The target is a type II toxin-antitoxin system VapC family toxin from Pseudomonadota.

Target sequence: MIGIDTNVLVRYLVQDEPQQSAKATKLMESFTNEAQGFISITVLLETTWVLERAYKVGRYDIGQVVNTLLRTSALEIQDADQVHLAVRRFEMATCGFADCLLVEQGRANGCHHTLTFDKKALSAGMVVKWTSGVEPEQEE

Starting binder sequence: NENENETEEEREARKGLQILRLQMQLILLQNELKEAEGESEEVKEEIRRKIKEVKEEMEEVKAQ

Predicted starting complex, target first:
């Protein structure tokens, strides 16, 4: 199993730098079910952020890219169940993918809530206020 | 012609990766076409031609 960094993955997906993208294609397309490429949560977040910010990829298409990565048998995605749930949350939210993944990571680690200063993140299930109890304060 | 000596599982894994790459290229080209609304028809037609090539390559990969 071989780890894939953000630059290799972005060059492969975007194909915008002919020499580097050709090298990335050769590396990526050498992976098999028996000798997989590994994508960490860190690489996944950096990739989705780069696609959104640098390449103006819309949120629907970000979700489709992550879903396709999850379905690619030659790739192993770190904590794929959490990532899958984060995509489902992202499809129903108006915030970024990272916010949805933070919520799902927190839930998988026993967090009752994930706190934010940003009301847009409420759509991912974050809260802007908390008490010492387990019940979040509702705000709309 | 490539991959004639692959196992069936190796071919399917490589197809999956190739489809991923081609789908991303299609997304980017479609965004480029949308951004080109103010450009000449010659510019838009070049982008449409690239989209057609990617779609044709994707069908070719699926047929392998």
């Amino acid at each position: 199993m071989i780890g894939i960094d953000t630059n290799v993955l972005v060059r492969y997906l975007v194909q915008d730098e002919p020499q580097q993208s050709a090298k990335a294609t050769k590396l990526m397309e050498s992976f098999t079910n028996e000798a997989q490429g590994f994508i960490s949560i860190t690489v996944l977040l950096e990739t989705t952020w780069v696609l959104e910010r640098a390449y103006k990829v819309g949120r629907y298409d970000i979700g489709q890219v992550v879903n396709t990565l999850l379905r690619t048998s030659a790739l192993e995605i770190q904590d794929a169940d959490q990532v899958h749930l984060a995509v489902r949350r992202f499809e129903m939210a108006t915030c970024g993918f990272a916010d949805c993944l933070l919520v799902e990571q927190g839930r998988a680690n026993g967090c009752h809530h994930t706190l934010t200063f940003d009301k847009k993140a409420l759509s991912a299930g974050m809260v802007v206020k908390w008490t010492s109890g387990v019940e979040p304060e509702q705000e709309e | 012609n490539e991959n004639e000596n692959e196992t069936e599982e190796e071919r399917e894994a490589r197809k999956g990766l190739q489809i991923l790459r081609l789908q991303m290229q299609l997304i980017l080209l479609q965004n480029e076409l949308k951004e080109a609304e103010g450009e000449s028809e010659e510019v838009k037609e070049e982008i449409r031609r690239k989209i057609k090539e990617v779609k044709e390559e994707m069908e070719e990969v699926k047929a392998q």

All structures and effects on binding here are computed from models of the interface, not measured.

The starting binder is our first template, and R21F+I27L changes its first helix. Arg21 lies against target Tyr12, Gln15 and Thr25 and forms a salt bridge with Glu29, while Ile27 rests on target Asp61. Following these mutations, the predicted complex is far less stable. The binder takes a different pose, with Phe21 making no lasting contact and Leu27 meeting target Tyr12 and Thr72. With the whole interface rearranged, neither mutation can be singled out.

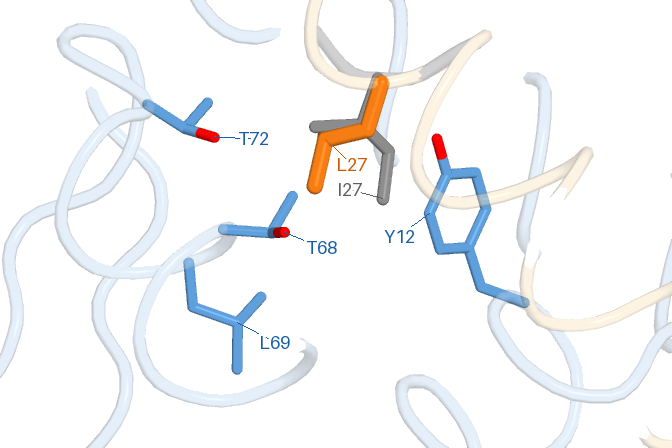
I27L near target Tyr12, Thr68, Leu69 and Thr72, with the old binder laid onto the new pose (old side chain gray, new orange, target blue). These views use one predicted model apiece and draw its polar contacts as dashes; the text follows the consensus of the predictions, so the two can differ.

Q25M+L28Q replaces Gln25, which touches target Gln15, and Leu28, which touches target Val14. Upon this change, the complex is predicted to form less readily. Met25 finds no stable partner, and Gln28 hydrogen-bonds to the backbone of target Val14, perhaps a poor trade for leucine's nonpolar contact.

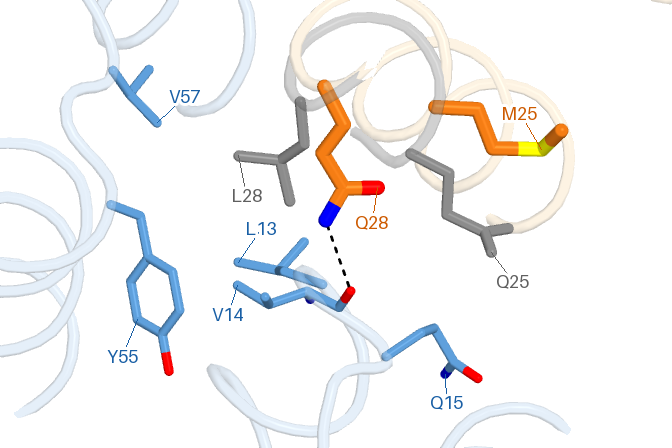
Q25M+L28Q beside target Val14, Gln15 and Tyr55.

Q25E+L28I alters the same two contacts. In terms of predicted binding, it makes the binder inferior to the template. Glu25 still touches target Gln15, and Ile28 reaches both Val14 and Tyr55, so the local contacts do not explain the decline.

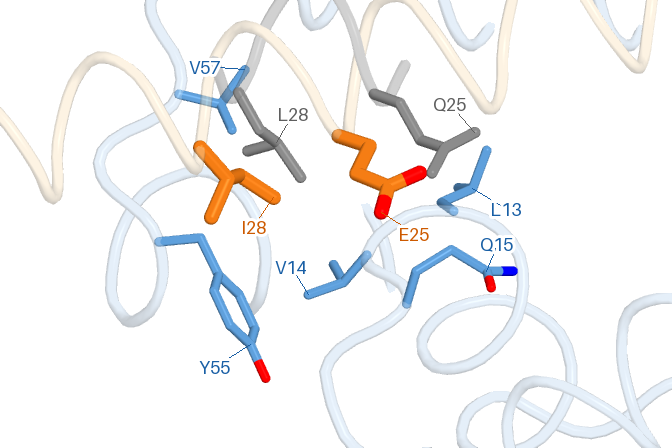
Q25E+L28I beside target Val14, Gln15 and Tyr55.

In E9G+Q23L, the outgoing Glu9 sits near the like-charged target Glu34, and Gln23 hydrogen-bonds to target Thr68. It would seem that the pair leaves predicted affinity higher. Leu23 lies across target Gln64, Val65 and Thr68, and binder Ala13 gains a backbone hydrogen bond to target Ser73. Relief of charge repulsion, added nonpolar contact or both may be responsible. This variant becomes the template.

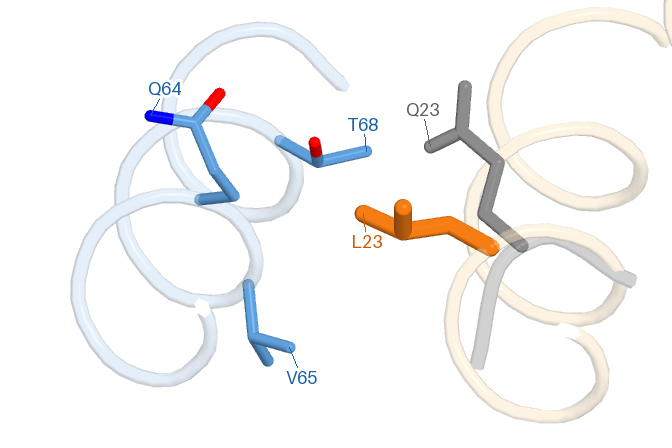
Q23L beside target Gln64, Val65 and Thr68.

N3E+E46K changes a loop residue and one in the second helix, neither in sustained contact with the target. This variant's computed binding is on par with the template's. The new side chains also stay off the interface, which probably explains the indifference, and the template is retained.

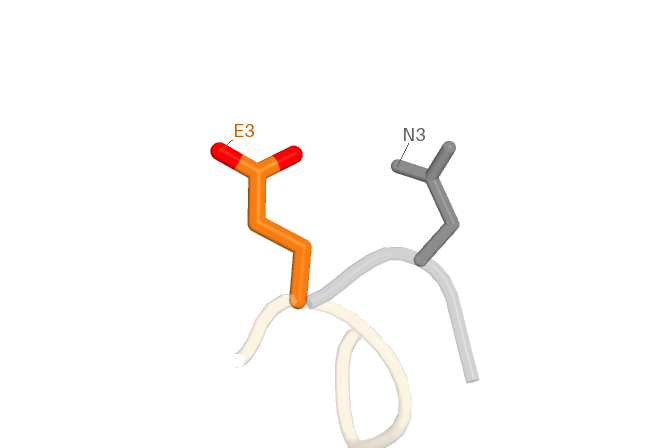
N3E, with no target residue close enough to draw.

I27R+N31Y replaces Ile27, which now touches target Val57 and Asp61, and Asn31, which hydrogen-bonds to the backbone of target Lys56. As a result, predicted affinity decreases. Arg27 forms a salt bridge with Asp61 but leaves Val57, and Tyr31 holds no contact. The pose shifts, drawing binder Leu17 off target Thr72 and Ala74, so the ion pair may come at the expense of packing elsewhere.

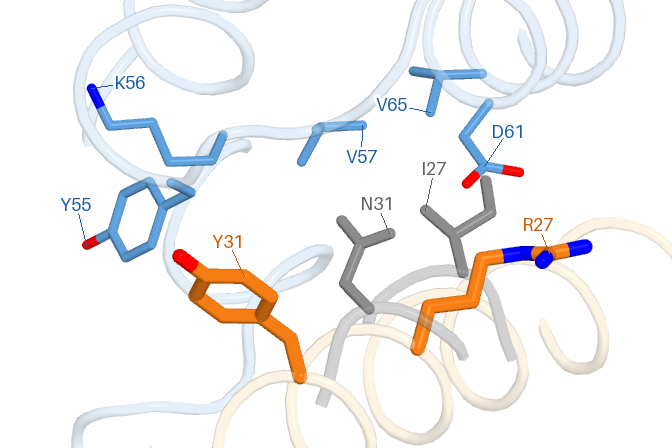
I27R+N31Y near target Lys56, Val57 and Asp61.

I27R+L28S again replaces Ile27, this time with Leu28, the partner of target Val14. Following these mutations, the modelled complex is less stable. Ser28 loses touch with the target, while the salt bridge, the shifted pose and Leu17's losses all recur. Arginine is the likely common cause, although it is never tested alone.

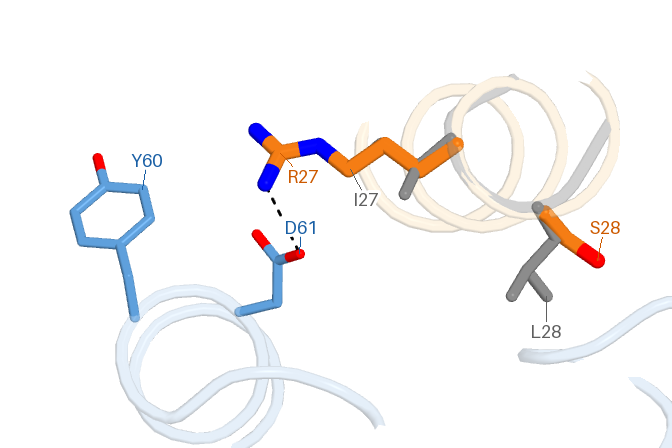
I27R+L28S near target Tyr60 and Asp61, with the old binder laid onto the new pose.

A13L+L20T changes Ala13, which nestles against target Thr32 and Ala74 and bonds to Ser73, and Leu20, which contacts target Leu13, Thr68 and Leu69. Upon this change, the complex is predicted to form far less readily. Thr20 hydrogen-bonds to Thr68 but reaches neither target leucine, and the binder's new Leu13 touches Ser73 and Ala74 without the backbone bond. Lost hydrophobic burial at position 20 and extra bulk at 13 are both plausible causes.

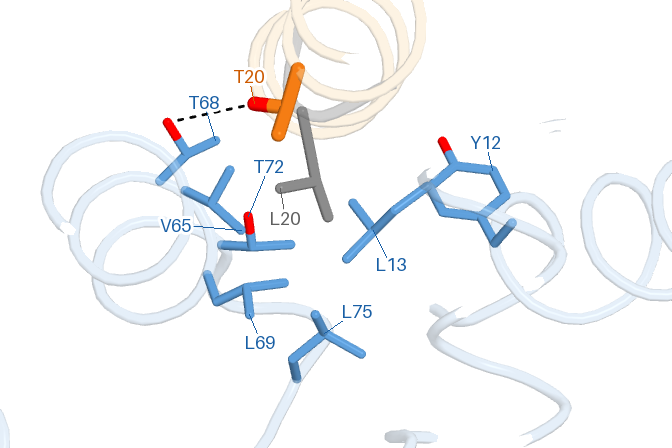
L20T among target Leu13, Thr68 and Leu69.

M24Y+L28M replaces Met24, which sits against target Leu13 and Leu51, and Leu28, next to target Val14. In terms of predicted binding, this makes the binder far inferior to the template. No reliable bound arrangement emerges, so new contacts cannot be read. A rigid ring may not fit where flexible methionine does.

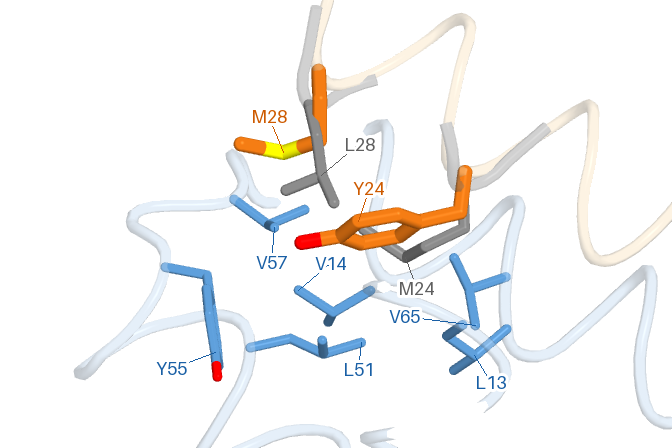
M24Y+L28M near target Leu13, Val14 and Leu51.

R21E+Q25H reverses the charge of Arg21, which touches target Tyr12 and Gln15 and pairs with Glu29, and replaces Gln25, which has no persistent contact in this template. It would seem that predicted affinity stays about where it was. Glu21 sits near the like-charged Glu29, and His25 finds no partner. The salt bridge thus appears dispensable, though new contacts from binder Leu20 to target Tyr12 and binder Asn31 to target Tyr55 may compensate. The template stays.

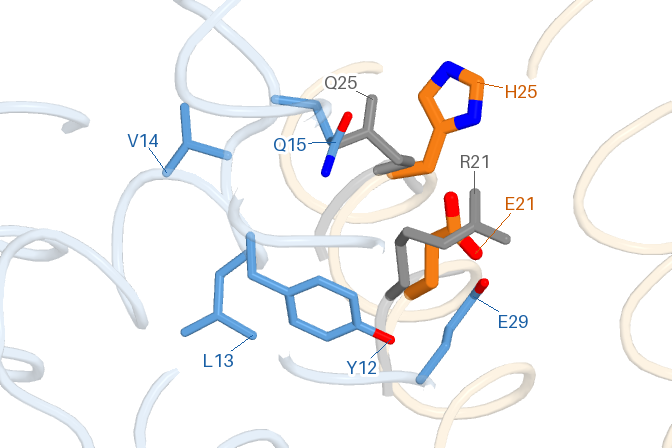
R21E+Q25H near target Tyr12, Gln15 and Glu29.

I19H+E59A changes Ile19, which only grazes target Thr68, and Glu59, off the interface in the second helix. This variant's computed binding is stronger than the template's. His19 likewise just brushes Thr68 and Ala59 makes no contact. Binder Leu17 regains target Leu75, but contacts from binder Ala13 to Ser73 and binder Leu23 to Val65 lapse, so the gain has no clear structural explanation. Both mutations join the template.

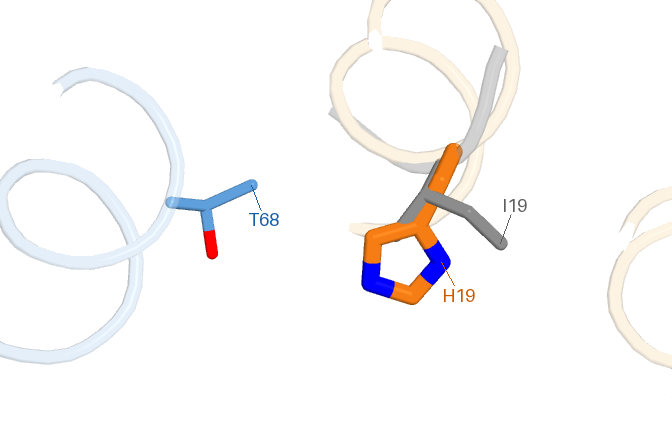
I19H beside target Thr68.

Q18L+Q25M replaces Gln18, in slight contact with target Tyr12 and Glu29, and Gln25, which now touches target Gln15 and hydrogen-bonds to the backbone of Leu13 and Val14. As a result, predicted affinity decreases. Neither new residue engages the target, and binder Leu17 loses target Leu75. Since histidine was tolerated at 25 without contacts, the cost may lie in leaving greasy side chains unpartnered.

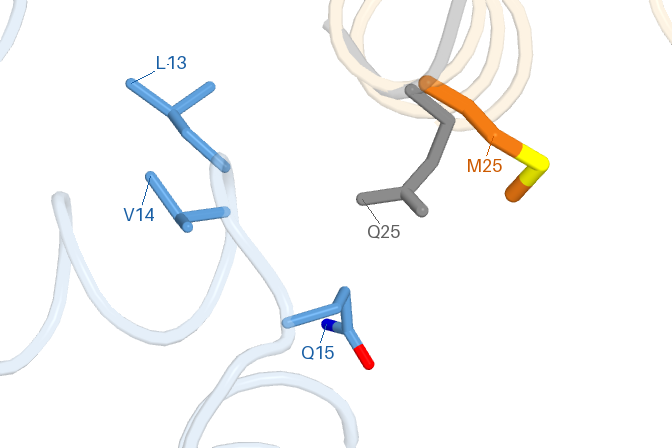
Q25M beside target Leu13, Val14 and Gln15.

M24W+Q25I changes that same Gln25 along with Met24, the contact for target Leu13 and Leu51. Following these mutations, the predicted complex is far less stable. The binder has no dependable placement on the target. Together with the tyrosine variant, this suggests that position 24 lacks room for an aromatic ring, though each came with a second mutation.

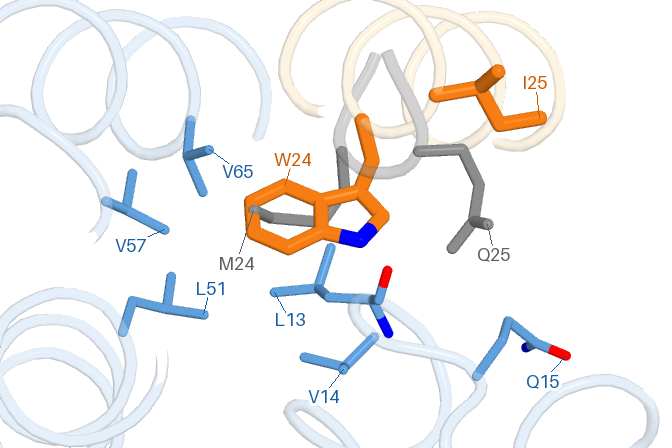
M24W+Q25I near target Leu13, Val14, Gln15 and Leu51.

M24A+K52R shortens Met24 and swaps Lys52, a second-helix residue with no target partner. Upon this change, the complex is predicted to form about as readily. Ala24 keeps target Leu13 but not Leu51, Arg52 stays off the interface, and binder Gln25 loses its hydrogen bonds. Binder Leu17, Leu20 and Leu28 pick up target Phe31, Tyr12 and Tyr55, respectively, which may offset the losses. The template is unchanged.

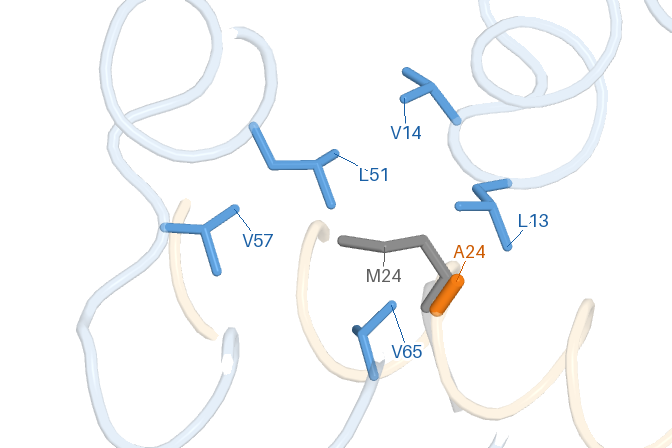
M24A near target Leu13 and Leu51.

G16E+M24A combines the same shortening with a change at Gly16, which skims target Thr72. In terms of predicted binding, it leaves the binder on par with the template, which is kept. Glu16 hydrogen-bonds to the side chain and backbone of target Ser73, and Ala24 behaves as before. Position 24 apparently accepts less bulk more easily than more.

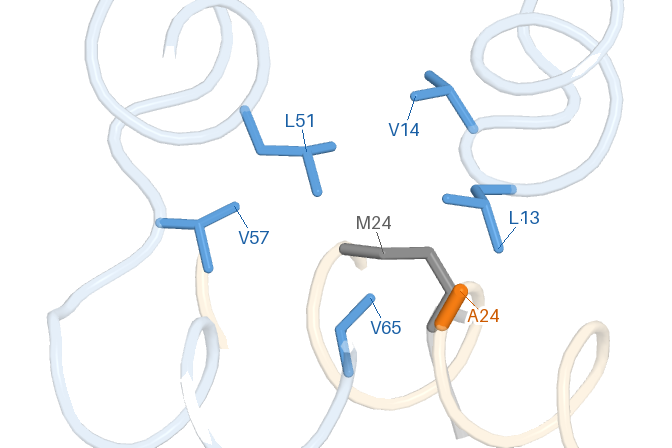
M24A with target Leu13, Val14 and Leu51 around it.

L17E+Q18K replaces the peripheral Gln18 and Leu17, which lies among target Met28, Thr72, Ala74 and Leu75 and makes a backbone hydrogen bond with Tyr12. It would seem that this leaves predicted affinity much lower. Glu17 keeps only faint contacts, Lys18 has none that last, and binder Arg21, Met24 and Gln25 each lose a contact. Placing a charge in a largely nonpolar site is the likeliest cause.

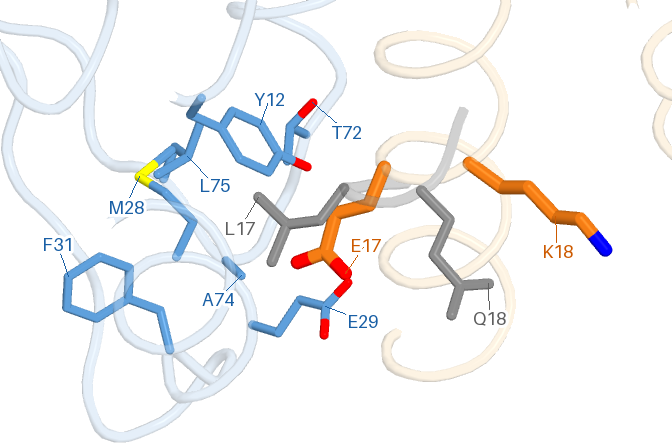
L17E+Q18K near target Tyr12, Met28, Thr72, Ala74 and Leu75.

A13H+L23Q changes Ala13, against target Thr32 and Ala74, and Leu23, against target Thr68. This variant's computed binding is far weaker than the template's. His13 touches target Thr72 and hydrogen-bonds to Ser73 and the Arg71 backbone, but Gln23 holds no contact, and binder Leu17 loses target Met28, Ala74 and Leu75. A larger residue at 13 may pry Leu17 from its site, although undoing Q23L could also contribute.

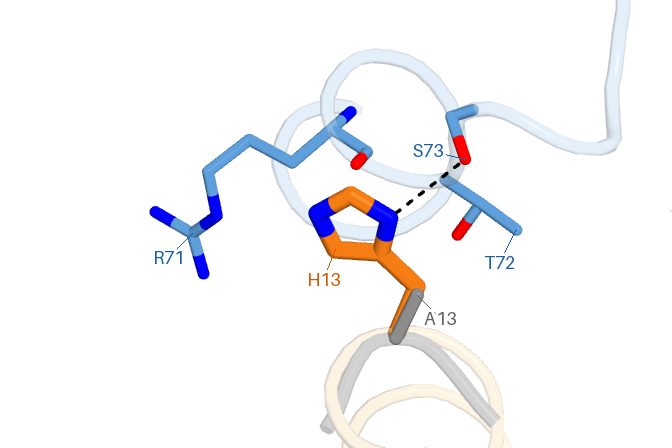
A13H near target Arg71, Thr72 and Ser73, with the old binder laid onto the new pose.

The best design carries E9G+I19H+Q23L+E59A. It is predicted to bind better than the starting binder, with a confidently modelled interface.

Final binder sequence: NENENETEGEREARKGLQHLRLLMQLILLQNELKEAEGESEEVKEEIRRKIKEVKEEMAEVKAQ

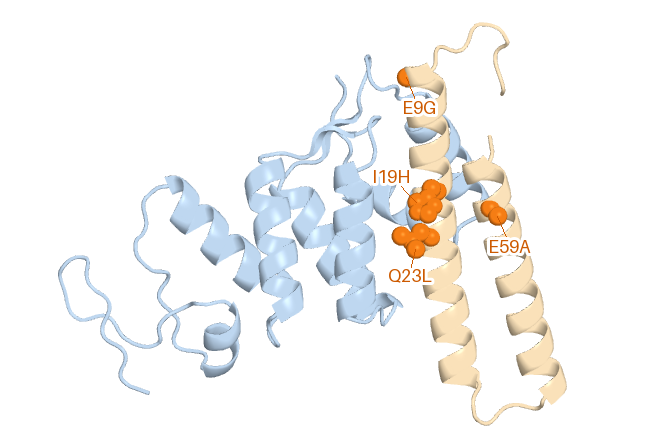
The whole final complex, with the target pale blue, the binder pale orange and the side chains that differ from the start as orange spheres.

For this target, the predictions favor one helix presenting a nonpolar stripe. That means Leu17 among target Met28, Thr72, Ala74 and Leu75, Leu20 against target Leu13, Thr68 and Leu69, and Leu23 on target Thr68, followed by Ile27 on target Val57 and Asp61 and Leu28 on target Val14. They favor a small residue at binder position 13 and either methionine or alanine at 24. The polar contacts of binder Arg21 and Gln25 appear more negotiable.

The predictions disfavor polar or charged replacements in the stripe, even those that gain a hydrogen bond or salt bridge, along with bulk at 13, aromatic rings at 24 and greasy residues at 25. An acidic residue at 9, near target Glu34, may also be worth avoiding. Because every variant pairs two mutations, these preferences for single positions remain inferences.